Q: How can a minibinder grip a surface that mixes charged side chains with exposed backbone? The target is the PF03932 family protein CutC, from Bacteroidales.

Target sequence: METELCAFSLEACRAAARAGVTRVELCASPYEGGTTPSAALIRRARQIPHLQLSVMIRPRGGDFLYTDDEFDLMLDEVDFARECGADCVVAGMLTPDGRVDEERTARLVDRCGSMQFTFHRAFDMTRDTAEALESLVRAGCYRVLTSGGRNTAMEGIDTIRALVAQSAGRIAIMAGSGVSPSNVRQLAGTGVDAVHFSARSLVESGMTYRNPTVSMGGVPGIPEYASVGADETKIREILDQLNS

Starting binder: DRRAVLEDRYGREWRVRIFRLLGETPYRFDYEDRYAYRSYFEFTDEDGRRYRGQYIRYYDDRDDRLLRSFLQYRRL

Predicted structure:
Amino acid sequence: METELCAFSLEACRAAARAGVTRVELCASPYEGGTTPSAALIRRARQIPHLQLSVMIRPRGGDFLYTDDEFDLMLDEVDFARECGADCVVAGMLTPDGRVDEERTARLVDRCGSMQFTFHRAFDMTRDTAEALESLVRAGCYRVLTSGGRNTAMEGIDTIRALVAQSAGRIAIMAGSGVSPSNVRQLAGTGVDAVHFSARSLVESGMTYRNPTVSMGGVPGIPEYASVGADETKIREILDQLNS
Amino acid sequence: DRRAVLEDRYGREWRVRIFRLLGETPYRFDYEDRYAYRSYFEFTDEDGRRYRGQYIRYYDDRDDRLLRSFLQYRRL
Repeated sequence: METELCAFSLEACRAAARAGVTRVELCASPYEGGTTPSAALIRRARQIPHLQLSVMIRPRGGDFLYTDDEFDLMLDEVDFARECGADCVVAGMLTPDGRVDEERTARLVDRCGSMQFTFHRAFDMTRDTAEALESLVRAGCYRVLTSGGRNTAMEGIDTIRALVAQSAGRIAIMAGSGVSPSNVRQLAGTGVDAVHFSARSLVESGMTYRNPTVSMGGVPGIPEYASVGADETKIREILDQLNS
Repeated sequence: DRRAVLEDRYGREWRVRIFRLLGETPYRFDYEDRYAYRSYFEFTDEDGRRYRGQYIRYYDDRDDRLLRSFLQYRRL
């Protein structure tokens, strides 16, 4: 069973490698569900041995209906990820009526060259996941990350099982959203090719002086004095469940 | 059972035995002078390890010349 950690820092990538995770999905912007990481972070993460590197290609938070300028930026970021030696990229694009944008997906897949392409949970925002799966196969997509069209993989588990059957080995199915030590065996039992988890932790700031009256983002609930890390103990617990 | 020699993304040759064909998907790029075929199958390597694979072939749209090919795979 392949495992993928969503990572927002170099230390999370190192924790994944120590624990024996197959691949990291490298992202910025944890509070927006992940955006394209900096070039410097990609280059540093590529140096970690025994770890597949997948790079998020997502220019902004919000929806997956991109302008031509935003899509051109995504094409350029795929080129850069390839030049940095990434093994995979991750993206997702929709049409206004909630279909996979098959033409743009095929363009990104072609731009990947020999890198694997993962279509992320924009898939779960489509109007019909069975329709969307066939669109991804036609576009040459290697893998799809899905929660079965539901908010969590457990809620969507019956749809995930149906998607595995429908795929017929033409596309890898990866289950994600709400994956934990307590449910990962059930999710693996659907026949998915991989599981995806974040195992997030908050890392307290070392700042001794703090100004509680100032907010950088102005959005309630985003901590000013903590960062998002990975809980290596939880990572190991998930892996132990898959290996037992 | 069908034997083949396939090349991965690093130029490494894989001597495989294909034991199950899963399909093929052609794709044509309206904005490029090339098209691709993706063949899906299950295979064993020389050590008997089992995989799911796809083999991607790119062709010149003007003369159908093979431009590039490579294997993508995952262990079963």

A: It has to match charge, shape and hydrogen bonding together. All structures and outcomes here are computed predictions about the interface, not measurements. Each trial mutates the reference, the best binder so far.

Q: What's the verdict on arginine 34 to phenylalanine with phenylalanine 70 to leucine?

A: Very unfavourable, with much weaker predicted binding. In the reference, Arg34 forms a salt bridge with target Asp110, and Phe70 rests on target Gly113 and Ser114. The variant cannot be placed reliably, so its contacts are unknown.

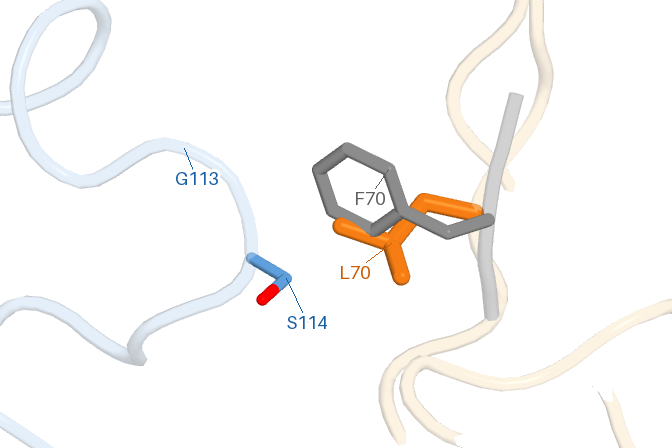
Phenylalanine 70 (gray, old) to leucine (orange, new), beside target Gly113 and Ser114 (blue). Dashes in these pictures mark polar contacts in a single prediction; only those that persist from model to model count as bonds in the text.

Q: Does tyrosine 58 to lysine with phenylalanine 70 to leucine weaken or strengthen binding?

A: It greatly weakens predicted binding, again leaving the placement uncertain. Tyr58 only grazes target Asp110. Both trials share Leu70, suggesting that the flat ring matters, though neither isolates it.

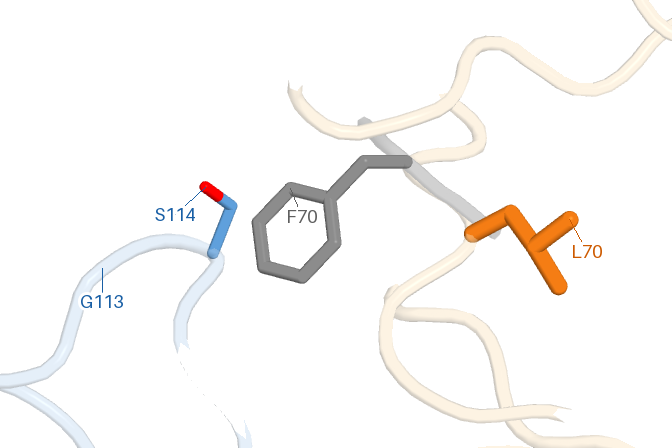
Phenylalanine 70 to leucine, overlaid on the earlier pose, by target Gly113 and Ser114.

Q: Judge tyrosine 10 to arginine, tyrosine 27 to isoleucine and phenylalanine 29 to isoleucine: does binding drop?

A: Yes, it drops in the model. Both isoleucines lose the rings' packing against target Ala106, and Arg10 approaches the like-charged target Arg46. A new hydrogen bond from binder Tyr58 to target Asp110 apparently cannot compensate.

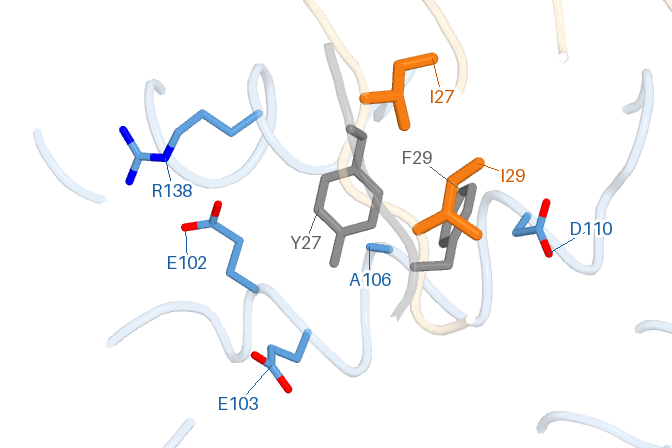
Tyrosine 27 and phenylalanine 29 to isoleucine, near target Ala106, Asp110 and Arg138.

Q: Might aspartate 30 to serine with glutamine 54 to arginine be expected to bind more poorly?

A: No; it is expected to bind better, and becomes the reference. Ser30 hydrogen-bonds to target Glu103, which aspartate would probably repel. Arg54 keeps glutamine's packing against target Tyr142 and adds a hydrogen bond to the target's Gly140 backbone. Either mutation could be responsible.

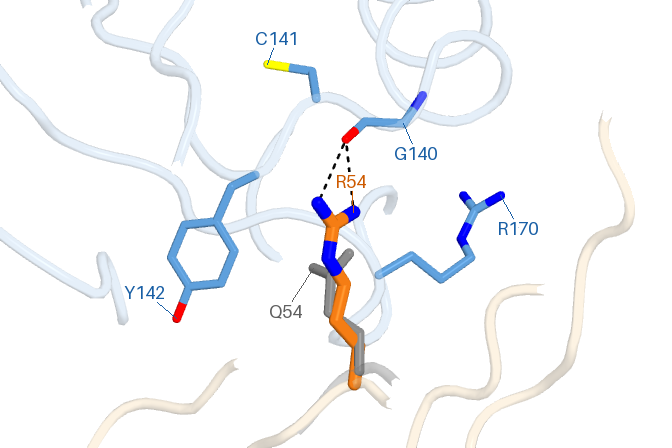
Glutamine 54 to arginine, near target Gly140, Cys141 and Tyr142.

Q: Is binding lower or higher after tyrosine 27 to phenylalanine, arginine 38 to histidine and glutamine 72 to arginine?

A: Far lower in the prediction, with no dependable placement. The reference's Gln72 hydrogen-bonds to the target backbone at Ser114 and Met115, where arginine may fit poorly, but Tyr27 and Arg38 also touch the target.

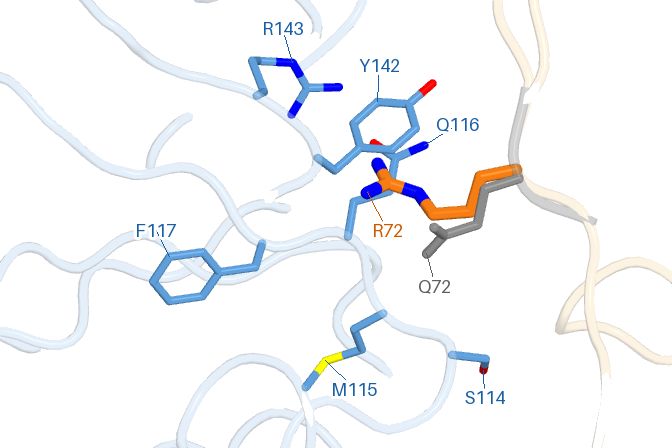
Glutamine 72 to arginine, overlaid on the earlier pose, by target Ser114, Met115 and Tyr142.

Q: What's the verdict on leucine 22 to asparagine with tyrosine 73 to isoleucine?

A: Very unfavourable: predicted binding is much weaker and the arrangement uncertain. Leu22 covers target Gly169, a role polar asparagine may fill badly. Tyr73 bonds to target Tyr142 through the binder's backbone, which isoleucine could also do.

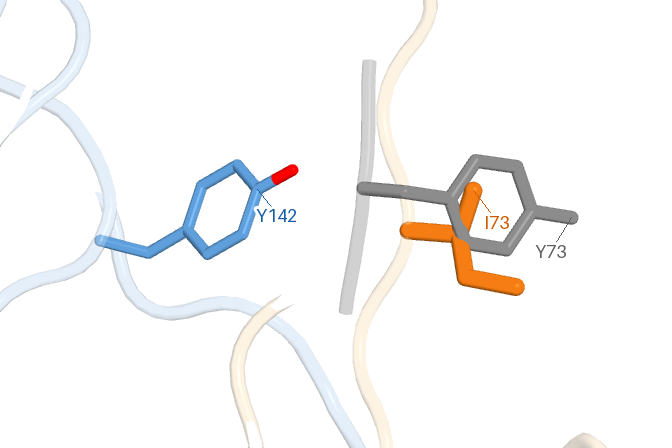
Tyrosine 73 to isoleucine, beside target Tyr142.

Q: Do serine 30 to glycine, arginine 54 to glutamine and serine 69 to alanine weaken or strengthen binding?

A: They sharply weaken modelled binding. The hydrogen bonds to target Glu103 and Gly140 disappear, which plausibly explains it, since binder position 69 makes no lasting contact either way.

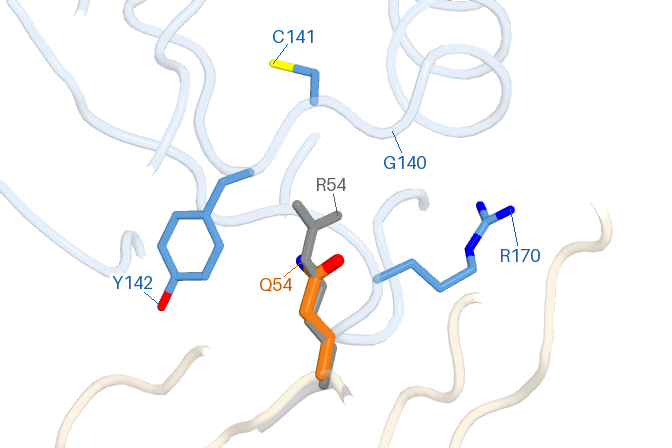
Arginine 54 to glutamine, near target Gly140 and Tyr142.

Q: Judge tyrosine 27 to methionine, phenylalanine 29 to valine and arginine 74 to leucine: does binding drop?

A: Yes, predicted binding drops steeply, and no trustworthy complex emerges. The mutations remove rings that lie against the target's helices, along with the charge that pairs with target Asp193.

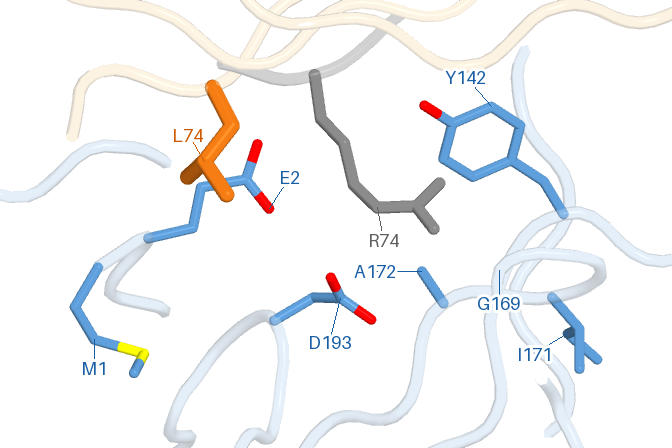
Arginine 74 to leucine, near target Ala172 and Asp193.

Q: Might arginine 68 to histidine with arginine 74 to lysine bind more poorly?

A: Yes, much poorer binding is expected. Yet Lys74 keeps the salt bridge to target Asp193, while losing the packing against target Ala172, and His68 gives up only glancing contacts. These changes hardly explain so large a fall.

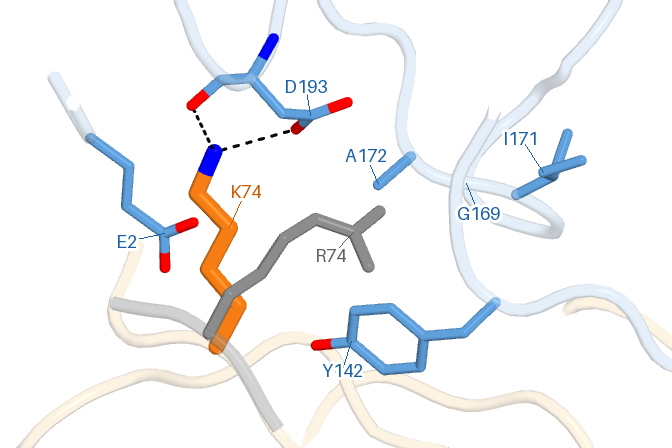
Arginine 74 to lysine, near target Ala172 and Asp193.

Q: Is binding lower or higher after arginine 9 to lysine with phenylalanine 29 to methionine?

A: Lower, as computed. Lys9 still pairs with target Asp87 but loses hydrogen bonds to target Ala86 and Ser114, perhaps for lack of arginine's branched tip. Met29 touches target Ala106 instead of Asp110, and binder Ser30 releases target Glu103.

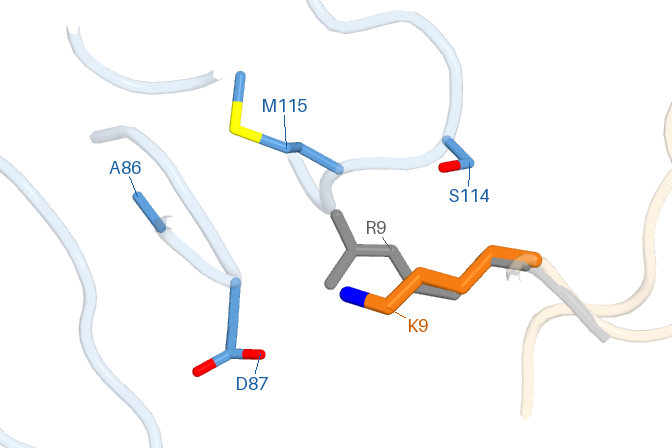
Arginine 9 to lysine, near target Ala86, Asp87 and Ser114.

Q: What's the verdict on arginine 9 to glutamine with arginine 74 to aspartate?

A: Very unfavourable, with far weaker predicted binding and no reliable placement. Neither replacement can form arginine's salt bridge, to target Asp87 and Asp193 respectively, and Asp74 probably repels the latter.

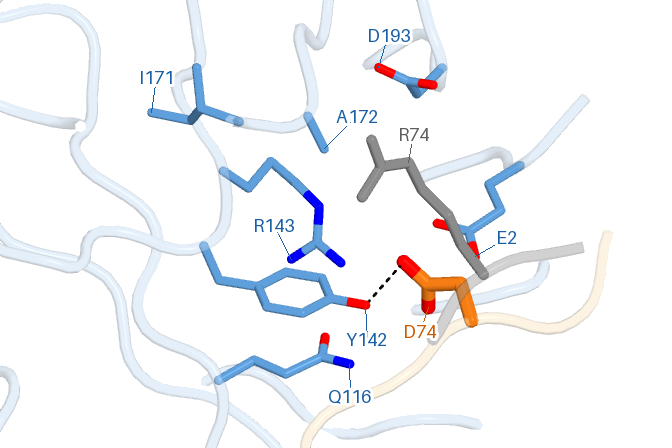
Arginine 74 to aspartate, near target Tyr142 and Asp193.

Q: Does alanine 36 to valine with isoleucine 56 to valine weaken or strengthen binding?

A: It strengthens predicted binding, and both mutations join the reference. Neither position steadily touches the target, before or after. The effect may be indirect: binder Arg54 gains a hydrogen bond to the target's Cys141 backbone, and binder Tyr58 bonds to target Asp110.

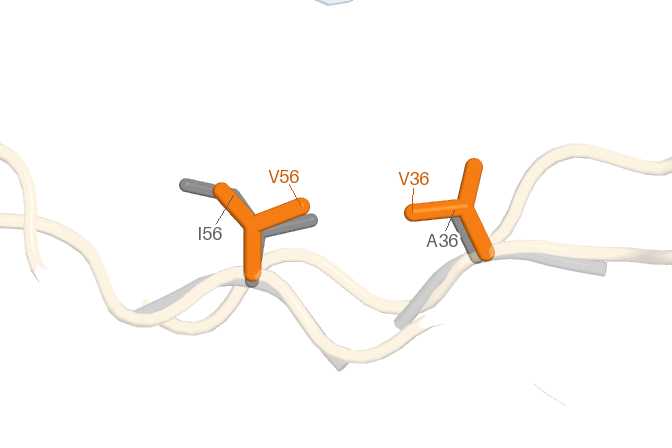
Alanine 36 and isoleucine 56 to valine, with no target residue close enough to draw.

Q: Judge arginine 38 to valine with arginine 74 to methionine: does binding drop?

A: Yes, it drops heavily in the model. Val38 no longer reaches target Gly140, and Met74 touches target Asp193 without a salt bridge. Lost reach and lost charge may both count.

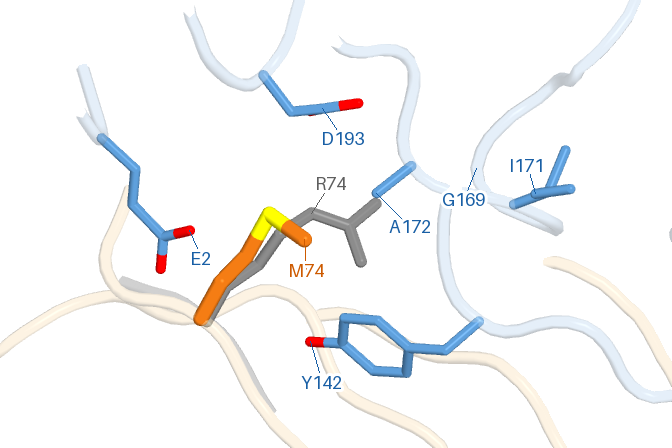
Arginine 74 to methionine, near target Tyr142, Ala172 and Asp193.

Q: Might phenylalanine 19 to tyrosine, glutamate 32 to arginine and tyrosine 37 to valine give poorer binding?

A: No; better binding is predicted, and all three enter the reference. Glu32 puts negative charge beside target Asp110, whereas Arg32 forms a salt bridge there, replacing binder Arg34's. Binder Tyr31 also gains a hydrogen bond to that aspartate. Positions 19 and 37 make no stable contact, so charge reversal is the likeliest cause, though it isn't isolated.

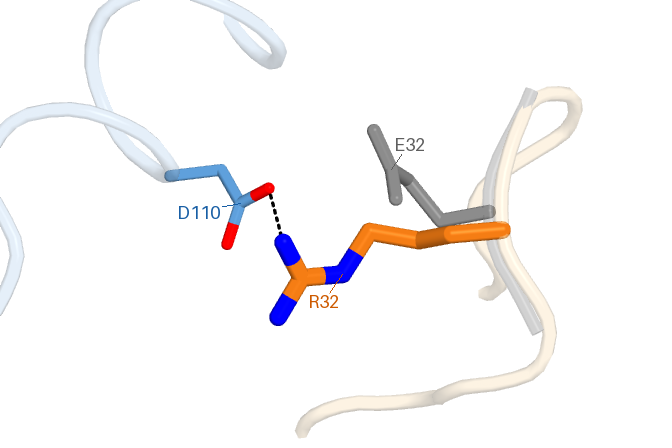
Glutamate 32 to arginine, beside target Asp110.

Q: Is binding lower or higher after arginine 38 to lysine with arginine 68 to methionine?

A: Much lower, by prediction. Lys38 still lies against target Gly140, and Met68 loses only a faint touch on target Gly113 and Ser114. The contacts leave this unexplained.

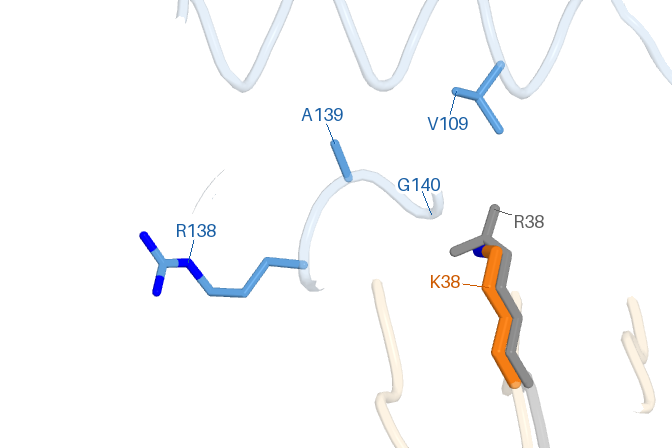
Arginine 38 to lysine, near target Ala139 and Gly140.

Q: What's the verdict on arginine 9 to tyrosine, phenylalanine 29 to tyrosine and tyrosine 40 to leucine?

A: Very unfavourable, with much weaker computed binding. Tyr9 loses arginine's polar contacts and settles on target Gly113 and Ser114, apparently displacing binder Phe70. Tyr29 and Leu40 keep their positions' packing partners, so suspicion falls on Tyr9.

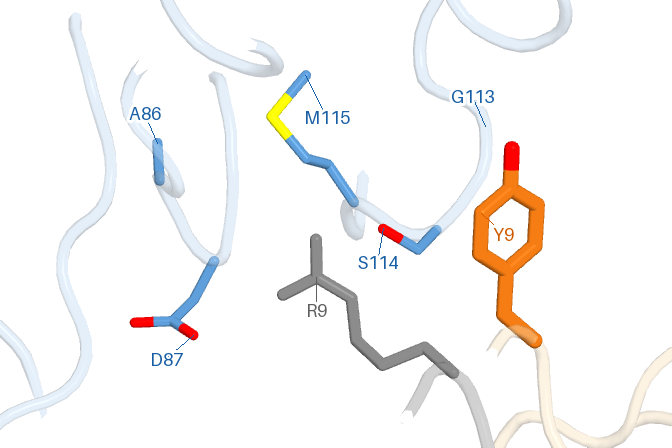
Arginine 9 to tyrosine, near target Asp87, Gly113 and Ser114.

Q: Does arginine 9 to phenylalanine with leucine 22 to tyrosine weaken or strengthen binding?

A: It weakens predicted binding. Phe9 gives up the salt bridge to target Asp87 and takes over target Gly113 from binder Phe70. Tyr22 extends its packing to target Ala168, seemingly too little to compensate.

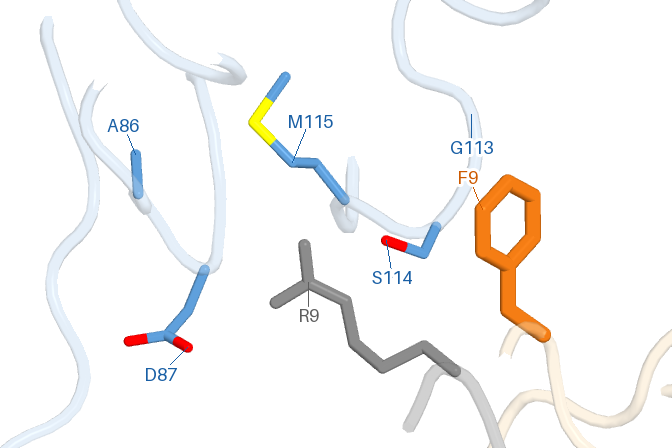
Arginine 9 to phenylalanine, near target Asp87, Gly113 and Ser114.

Q: Judge serine 30 to arginine, tyrosine 73 to isoleucine and arginine 74 to glycine: does binding drop?

A: Yes, modelled binding drops. Arg30 merely brushes target Glu103, where serine hydrogen-bonds, and Gly74 cannot pair with target Asp193. Ile73 keeps the backbone bond to target Tyr142 and adds another to target Gln116, which may soften the loss.

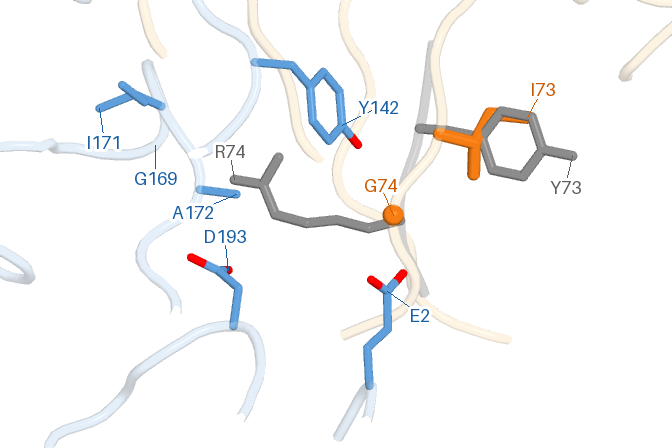
Arginine 74 to glycine and tyrosine 73 to isoleucine, near target Tyr142 and Asp193.

Q: Which design comes out best overall?

A: The reference carrying Tyr19, Ser30, Arg32, Val36, Val37, Arg54 and Val56. It is predicted to bind far better than the start, with a confidently modelled interface.

Its sequence: DRRAVLEDRYGREWRVRIYRLLGETPYRFSYRDRYVVRSYFEFTDEDGRRYRGRYVRYYDDRDDRLLRSFLQYRRL

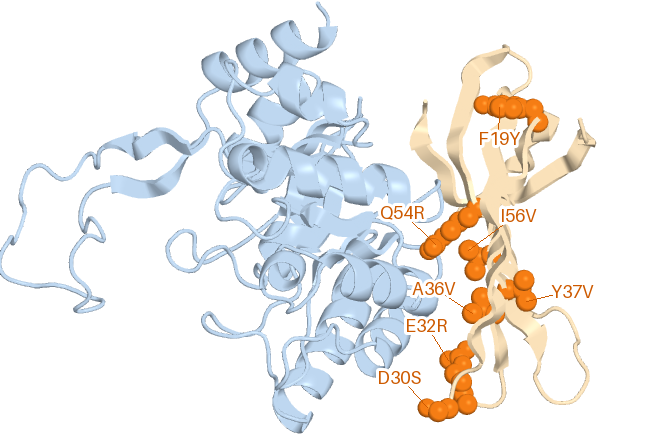
The final complex, with the target pale blue, the binder pale orange and mutated side chains as orange spheres.

Q: So what does this target want from a binder?

A: The predictions favour arginines at binder positions 9, 32 and 74, facing target Asp87, Asp110 and Asp193 respectively. They also favour hydrogen bonds to the target backbone from Arg54 and Gln72, and a small polar Ser30 beside target Glu103. For packing, they prefer the binder's aromatic Tyr27, Phe29 and Phe70, along with Leu22 and Arg38, while Val36 and Val56 may help indirectly.

They disfavour acidic side chains near the target's aspartates, rings at binder position 9, and even lysine in place of the interface arginines tried. Because the mutations come in groups, each single-position preference remains an inference.